# Swapping side chains on a minibinder for an IclR-ED domain

The target is an IclR-ED domain-containing protein from Comamonadaceae.

Target sequence: MISGGVWEQTGETVALLVHHGRERVCVAEMPSPQPLSFKRGVGHSESVIQGASGRAILAFVKDAASYLDGKVPPNQQPAYLEGLARIREAGYAISRDELIKGAVAMAVPFRAAGGKVMGSLVVYGPSARLDDARVQQIVALLLDASRELSAKAGATTD

Starting binder sequence: MKKENLTEEEKERYELIYVIMYAIFIIFDKDEDEILKLFRKAMKYLGFEDEEEQKKLFEEGEKKFKELYKKR

This is the structural model for those sequences.
Amino acid sequence: MISGGVWEQTGETVALLVHHGRERVCVAEMPSPQPLSFKRGVGHSESVIQGASGRAILAFVKDAASYLDGKVPPNQQPAYLEGLARIREAGYAISRDELIKGAVAMAVPFRAAGGKVMGSLVVYGPSARLDDARVQQIVALLLDASRELSAKAGATTD
Amino acid sequence: MKKENLTEEEKERYELIYVIMYAIFIIFDKDEDEILKLFRKAMKYLGFEDEEEQKKLFEEGEKKFKELYKKR
Repeated sequence: MISGGVWEQTGETVALLVHHGRERVCVAEMPSPQPLSFKRGVGHSESVIQGASGRAILAFVKDAASYLDGKVPPNQQPAYLEGLARIREAGYAISRDELIKGAVAMAVPFRAAGGKVMGSLVVYGPSARLDDARVQQIVALLLDASRELSAKAGATTD
Repeated sequence: MKKENLTEEEKERYELIYVIMYAIFIIFDKDEDEILKLFRKAMKYLGFEDEEEQKKLFEEGEKKFKELYKKR
């Protein structure tokens, strides 16, 4: 029996982003079923240096520092890279009020069978529904989904 | 072995397609008609706009994933 996916369990907007060059592109999204909801739309694209869904990718790319050239002032780059290191250690990224004021976004990477990051899975919604306890519950679901995706990717590469 | 004959771009393309399909199954659960709609839209943005090609990719991926999906 199928117990339900990330969208059903969170009740918030869930999106799948693909790493493309220096950007990430939304390739799938299901808006929250609740009356107050956020959505960005399939086809939406933004730089990987902004947002939880971008940093969840950037933390795991090779040569992340090269993405900062011309985008992050040189004197701010060390702190930025330390933030990516914390994301690598934790396995997820969170942003608050970054791209949308009043929004919280929670993201994990997803990878190919060889471990190469290919994109991110993100849940986002209004901060009014997403206190710290709820954010941690959603992060746990996202980390489980990330592990399942990696396991299934390994099973299909042959 | 034999997979090392594929270009890096070809390998990434196949892996991306299959990972997207798995992710859609896991994230958006249950309604296969909705899964197909999401898959077609994703393929369109990735440059696979031909509906016959989309159908072929979906069928190939679904065949590979059915036994794994049944464990859910």

Every structure and every verdict on binding here comes from computation, with no experimental measurement behind it.

## The first helix and its flanking loops

Q: What does Ile26Leu do in the binder's first helix?

A: The ranking is essentially unchanged. Leucine lies against the target's Glu148 and Leu149 just as isoleucine does, so either shape seems to fit. The starting design remains the template, the best design so far and the base for the next step.

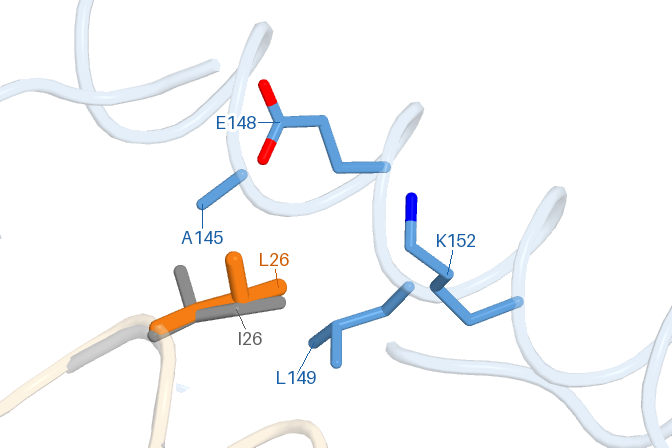
Ile26Leu beside target Glu148 and Leu149, with the old side chain gray, the new one orange and target residues blue. Here and below, any dashes link polar atoms that lie close in one sampled model; some don't hold up in repeat predictions, and the text doesn't count them.

Q: How do Tyr22Lys and Ala23Tyr fare in the same helix?

A: The pair ranks worse and is dropped. In the template, Tyr22 rests against target Lys152, and Ala23 sits against target Leu16 and Leu149. The variant has no reliable pose, but a lysine facing a lysine and a ring crowding alanine's spot are both plausible problems.

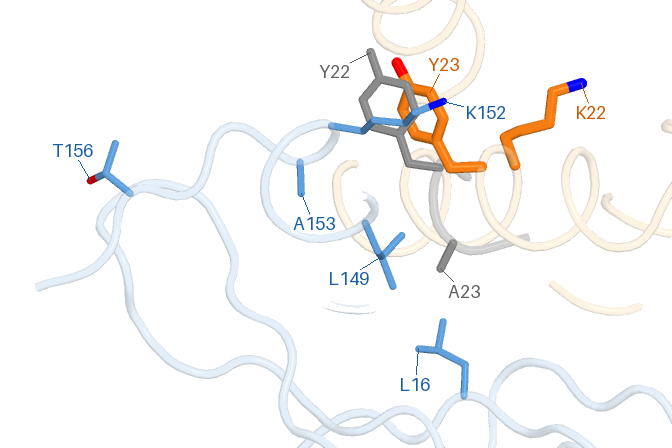
Ala23Tyr and Tyr22Lys near target Leu16, Leu149 and Lys152.

Q: What about Ile20Glu, with Phe28Ile in the loop after the helix?

A: Predicted binding is weaker, so the template stays. Ile20 covers target Leu16 and Val18, while Phe28 meets target Trp7, Val14 and Met30. The variant's placement is uncertain, though burying a charge against that greasy strand is a likely cost.

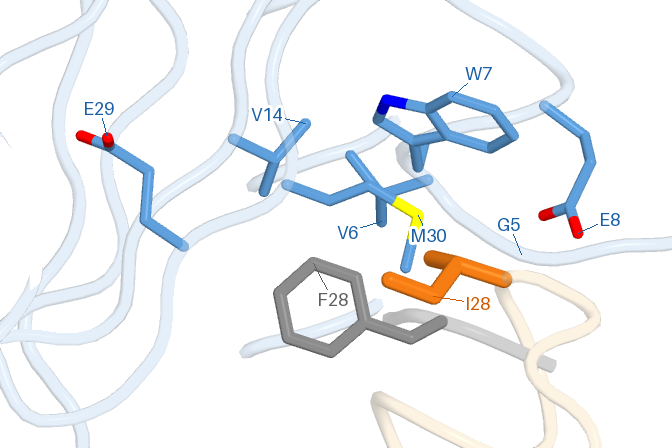
Phe28Ile near target Trp7, Val14 and Met30, with the variant laid onto the template's pose.

Q: And if Phe28Ile comes with Lys3Phe, near the binder's N-terminus?

A: This design ranks better and becomes the template. Lys3's salt bridge to target Asp158 and hydrogen bond to the Thr157 backbone disappear, and Phe3 only grazes Thr157. Ile28 keeps target Trp7 and Met30, while binder Asp29 gains a backbone hydrogen bond to target Glu8. Neither swap can be credited alone, but suspicion for the previous step shifts toward Glu20.

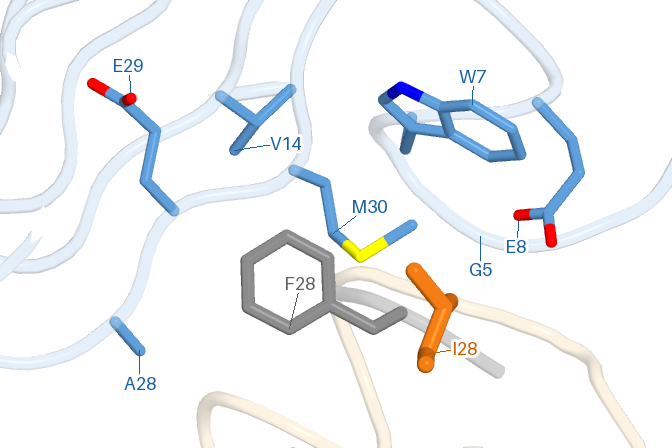
Phe28Ile among target Trp7, Glu8, Val14 and Met30.

Q: What follows from Tyr18Ile, Ile27Gly and Asp29Pro together?

A: The design ranks far worse and is set aside. In the template, Tyr18 touches target Thr156 and Asp29 bonds to target Glu8. Ile27 meets target Val14 and Leu121 and forms backbone hydrogen bonds with Val6 and Trp7. No dependable pose emerges; glycine may empty a hydrophobic site while proline distorts the adjoining loop.

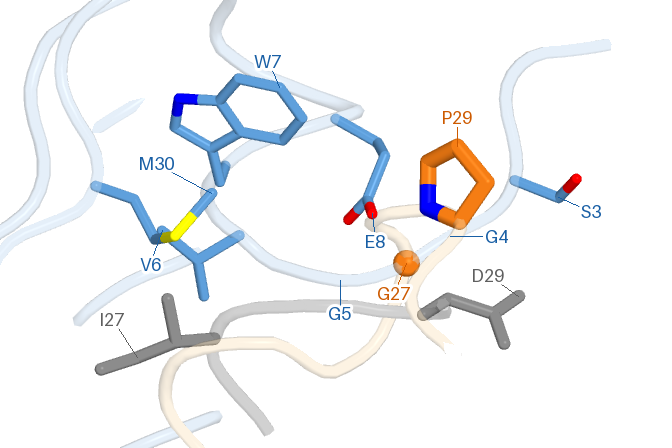
Ile27Gly and Asp29Pro near target Val6, Trp7 and Glu8, with the variant overlaid on the template's pose.

Q: Do Glu12Lys, Glu15Asn and Val19Phe suit the early turns of the helix?

A: Together they are expected to hurt, and none is kept. Reversing the charge at 12 removes a salt bridge to target Lys116. Asn15 loses glutamate's contact with target Ala112 and its hydrogen bond to the Ala113 backbone, only brushing Thr156 and Thr157. Phe19 reaches beyond target Phe110 to Met118 and Leu149, but any benefit seems outweighed.

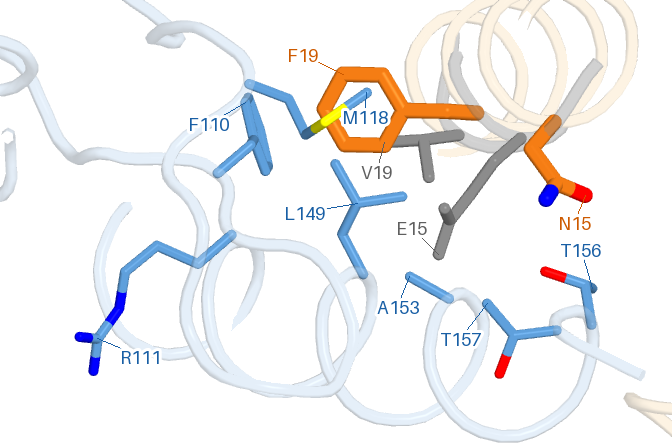
Val19Phe and Glu15Asn near target Phe110, Met118, Leu149 and Thr157.

## The binder's tail and the target's C-terminal helix

Q: What happens when Tyr69Phe removes a hydroxyl from the binder's tail?

A: Predicted binding is stronger, and this is the new template. Tyrosine's hydrogen bond to target Glu148 goes, but the ring now lies against both Glu148 and Lys152. Binder Leu68 gains a backbone hydrogen bond to target Lys152 and a contact with Ala155, while binder Tyr22 leaves Lys152. Without the hydroxyl, the tail may settle more snugly along this helix.

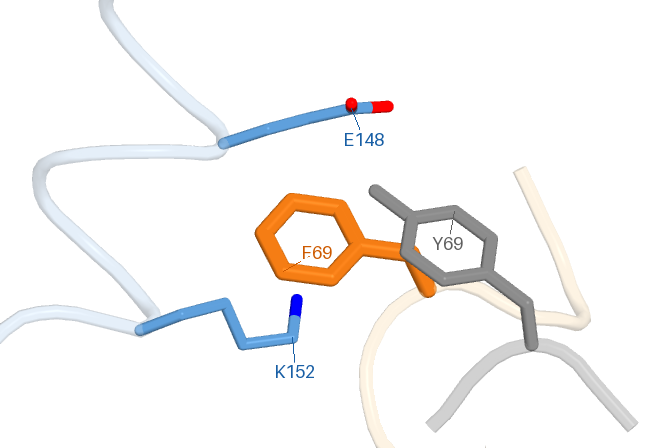
Tyr69Phe beside target Glu148 and Lys152.

## Contacts with the target's strands and loops

Q: How does the binder take two valines, Glu15Val in the first helix and Ala42Val in the second?

A: It ranks much worse, and both are discarded. Glu15 only skims target Ala112, Ala113, Ala153 and Thr157 in this template, while Ala42 sits against target Val27. With no trustworthy pose, the cause is unclear, though valine is a poorer helix former than either residue it replaces.

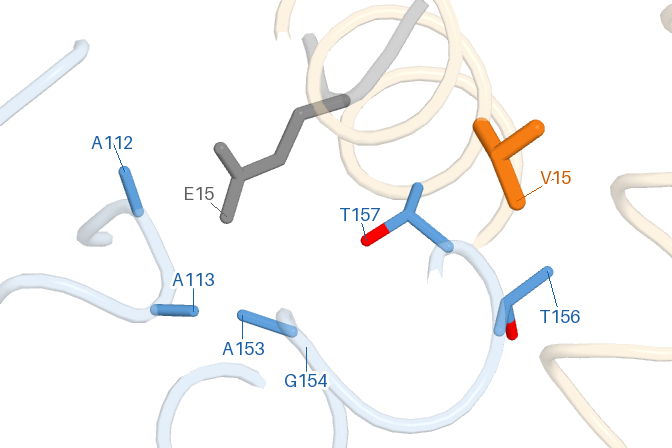
Glu15Val near target Ala112, Ala113 and Thr157, with the variant set onto the template's pose.

Q: What if Ala42Val is paired with Tyr45Ser?

A: Predicted binding is again far weaker, and the template stands. Tyr45 normally covers target Val42 and Gly43, and serine offers little nonpolar surface in its place. The variant cannot be placed with confidence. Binder Val42, shared with the previous step, may crowd target Val27, but it is never tested alone.

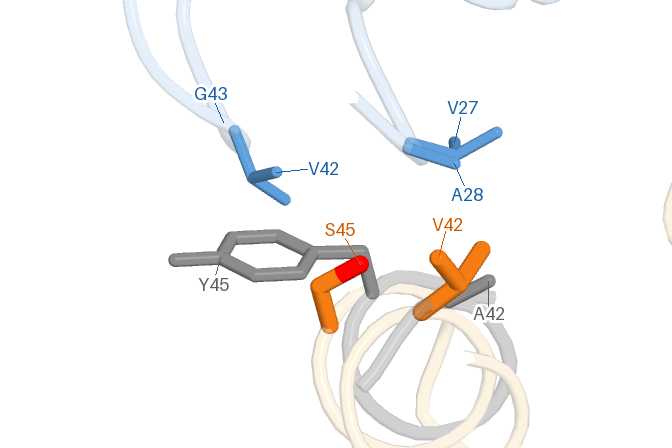
Tyr45Ser and Ala42Val near target Val27, Val42 and Gly43, with the variant laid onto the template's pose.

Q: Where do Glu15Ile, Asp29Glu and Leu46Val leave the design?

A: It ranks far below the template and goes no further. In the template, Asp29 has its backbone hydrogen bond to target Glu8, Leu46 lightly touches target Val18 and Val27, and Glu15's contacts are faint. The variant's pose is unresolved, and these modest contacts do not explain so large a drop.

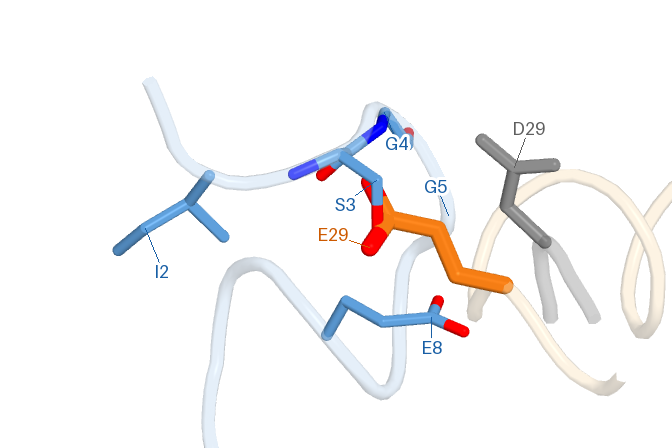
Asp29Glu near target Gly4 and Glu8, with the variant overlaid on the template's pose.

Q: What comes of Leu16Phe in the first helix and Phe69Met in the tail?

A: The combination ranks worse, so neither carries forward. Phe16 meets target Val18 and Met118, as leucine does. Met69, however, keeps no lasting hold where the ring lay against target Glu148 and Lys152. Binder Leu68's hydrogen bond to Lys152 and binder Glu12's salt bridge to target Lys116 also vanish. A loosened tail is a reasonable suspect, though the larger Phe16 may contribute.

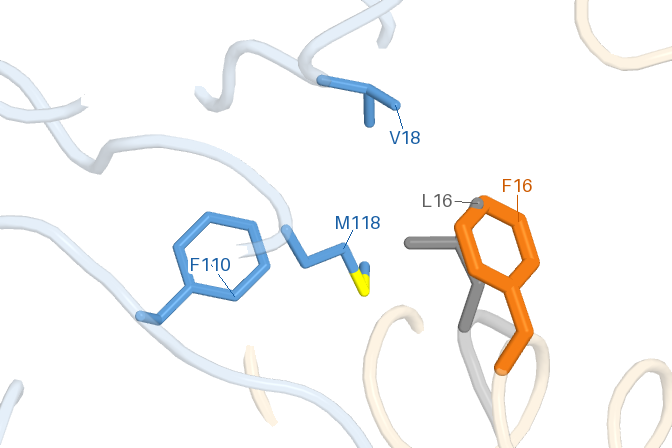
Leu16Phe beside target Val18, Phe110 and Met118.

Q: How do Lys41Gln and Tyr45Val play out in the second helix?

A: The pair is expected to help, and both enter the template. Gln41 keeps lysine's contact with target Val42. Val45 retains target Gly43 and trades Val42 for Val27, which binder Leu46 also now rests against, while binder Leu38 loses target Ala28. A compact nonpolar residue at 45 may let the helix sit closer to this strand.

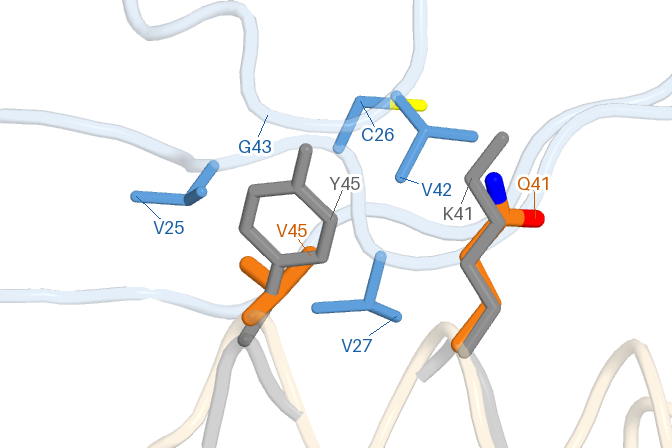
Tyr45Val and Lys41Gln near target Val27, Val42 and Gly43.

## The hydrophobic face and the chain ends

Q: What do three leucines, Val19Leu, Ile26Leu and Ile27Leu, do to the first helix?

A: They rank better and are all carried forward. Leu19 keeps target Phe110 and Ala153, and Leu26 keeps Leu149. Leu27 retains target Leu121 and trades Val14 for Val6, while binder Ile28 moves from target Trp7 to Val14. The backbone hydrogen bonds to target Val6 and Trp7 survive. Leucine's stronger helix preference may help, though Ile26Leu alone made no difference earlier.

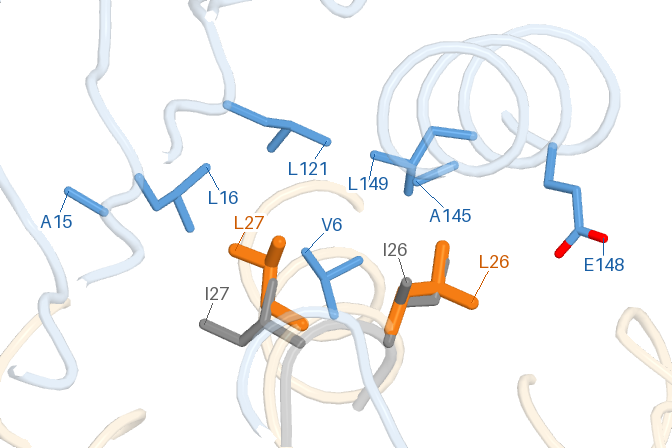
Ile27Leu and Ile26Leu near target Val6, Leu121 and Leu149.

Q: What about Met1Pro at the N-terminus and Lys55Arg in the third helix?

A: Predicted binding holds level, and the template is unchanged. Neither position has a persistent contact with the target before or after, which fits the lack of effect.

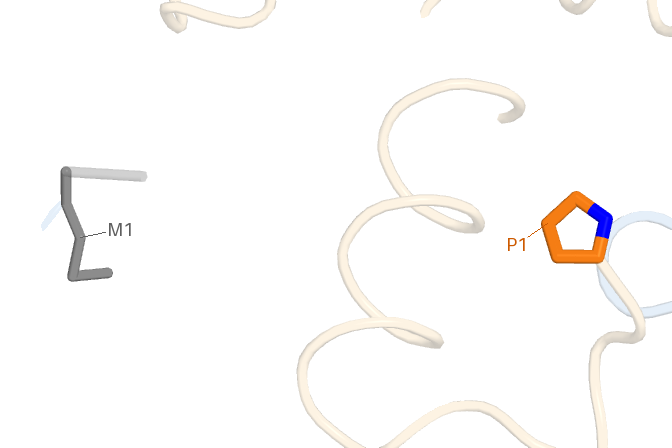
Met1Pro, with the old binder laid onto the new pose and no target residue close enough to draw.

## Around the loop after the first helix

Q: What does Asp29Pro do by itself?

A: It ranks worse and is not kept. Asp29 touches target Gly4 and forms a backbone hydrogen bond to Glu8. Proline, which has no backbone NH, loses both and lies against target Trp7 and Met30, the partners that binder Lys30 now gives up. Binder Leu38 also loses target Met30. The loop appears to shift into a less favorable arrangement, despite a new salt bridge from binder Arg72 to target Glu148.

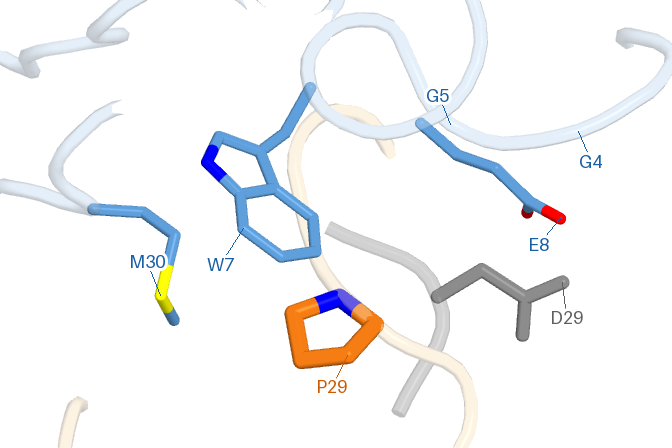
Asp29Pro among target Gly4, Trp7, Glu8 and Met30.

Q: And with Glu15Arg added to Asp29Pro?

A: Predicted binding is far weaker than the template's, and the pair is dropped. Pro29 behaves as before. Arg15 turns toward target Thr157, abandoning Ala112 and the hydrogen bond to the Ala113 backbone. Since proline alone costs less, arginine seems to add a penalty of its own, perhaps because it cannot accept a hydrogen bond as glutamate does.

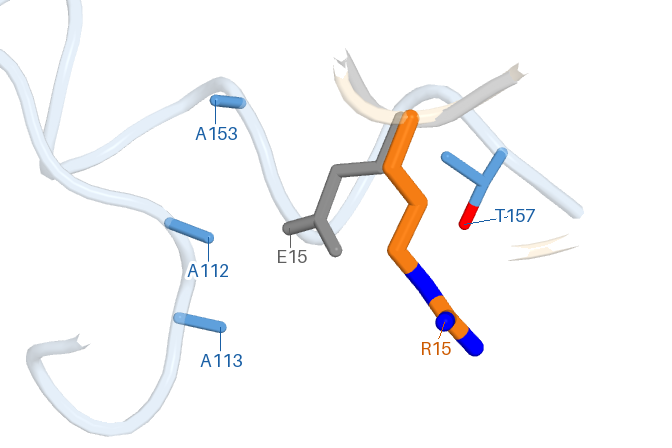
Glu15Arg near target Ala112, Ala113 and Thr157.

## The rim of the interface

Q: How do the larger side chains of Leu26Trp and Leu46Met fare?

A: They rank about the same, so the template stays. Trp26 keeps the backbone hydrogen bond to target Val6 but leaves Leu149 for Asp144, Ala145 and Glu148. Met46 adds target Val18 to Val27. Binder Phe69 picks up target Leu149, while binder Leu68 loses its hydrogen bond to Lys152, so gains and losses may cancel.

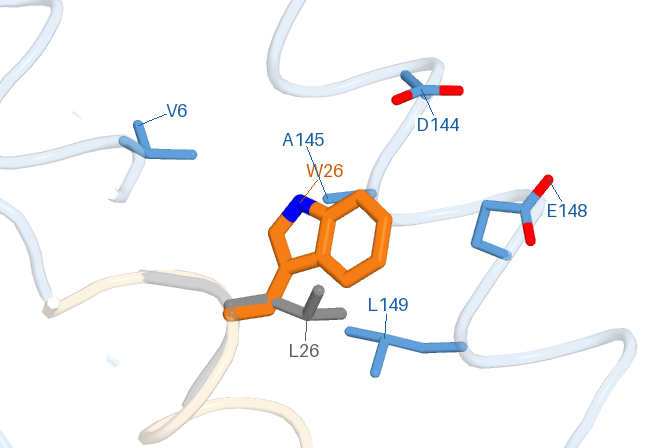
Leu26Trp beside target Asp144, Ala145, Glu148 and Leu149.

Q: What is the effect of Tyr22Phe, Lys30Gly and Lys64Ile?

A: They are expected neither to help nor to hurt, and are not adopted. Phe22 rests more fully against target Thr156, and Ile64 replaces a hydrogen bond to that residue's backbone with nonpolar contact. Gly30 gives up target Trp7 and Met30 and merely skims Glu8, but binder Leu27 reaches Met30 and Val14. Neighbors seem able to compensate here.

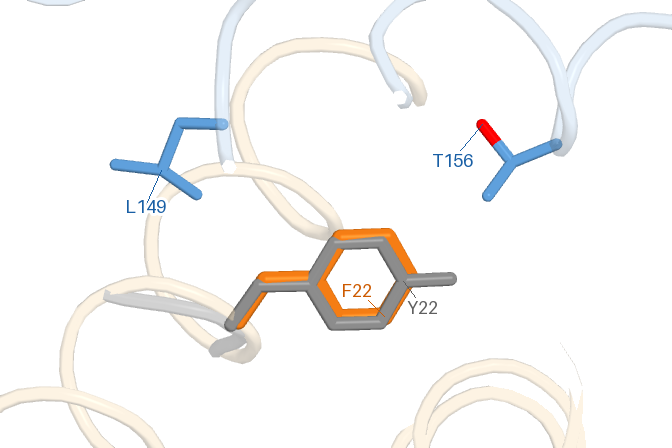
Tyr22Phe near target Leu149 and Thr156.

Q: What happens with Glu15Phe and Leu46Asn?

A: The design ranks far worse, and the template holds. Phenylalanine cannot make Glu15's hydrogen bond to the target's Ala113 backbone, and asparagine puts a polar group where Leu46 meets target Val27. Either could matter, but the variant has no convincing pose to examine.

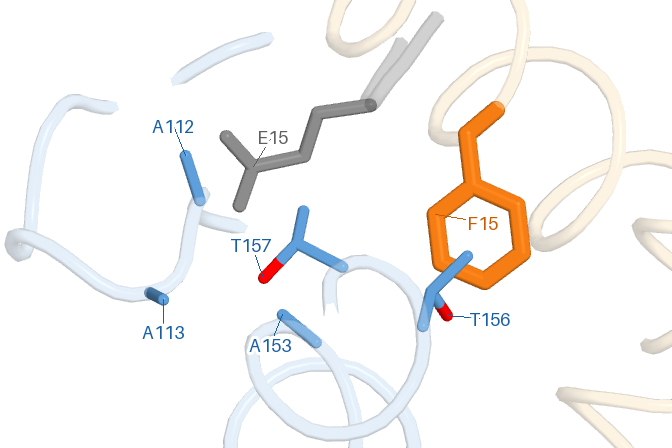
Glu15Phe near target Ala112 and Ala113, with the variant set onto the template's pose.

## What this target wants

The best design carries Lys3Phe, Val19Leu, Ile26Leu, Ile27Leu, Phe28Ile, Lys41Gln, Tyr45Val and Tyr69Phe. It ranks far better than the start, and its interface is confidently predicted.

Final binder sequence: MKFENLTEEEKERYELIYLIMYAIFLLIDKDEDEILKLFRQAMKVLGFEDEEEQKKLFEEGEKKFKELFKKR

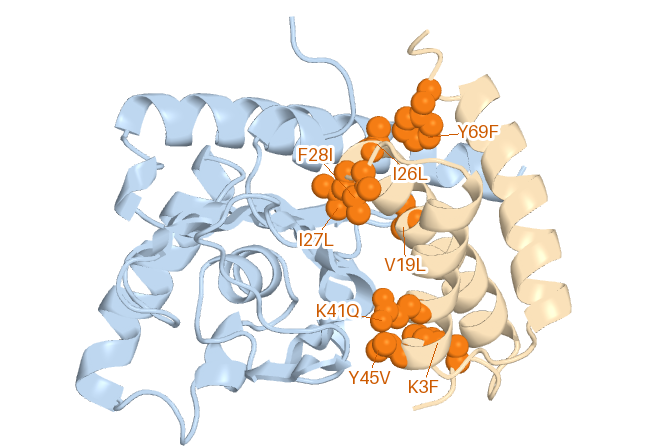
The final complex, with the target pale blue, the binder pale orange and side chains that differ from the start as orange spheres.

The predictions favor an aliphatic face on the binder's first helix and the loop after it. Leu16, Leu19, Ile20, Ala23, Leu26, Leu27 and Ile28 cover a target patch that includes Val14, Leu16, Val18, Phe110, Met118, Leu121 and Leu149. Binder position 26 appears tolerant, whereas designs with a charge at 20, a ring at 23 or glycine at 27 rank worse.

On the binder's second helix, they favor a small Ala42, a compact nonpolar Val45 and a hydrophobic residue at 46, all against target Val27. In the tail, phenylalanine at 69 is preferred to tyrosine beside target Glu148 and Lys152.

Polar contacts frame this core: binder Glu12 pairs with target Lys116, Glu15 bonds to the target's Ala113 backbone, and the binder's backbone at 26, 27 and 29 engages target Val6, Trp7 and Glu8. Every design that replaces Glu15 or introduces Val42 ranks worse, although other swaps always come along. The predictions therefore favor keeping the binder's Glu15 and Ala42, and avoiding proline at 29, which is expected to hurt even alone.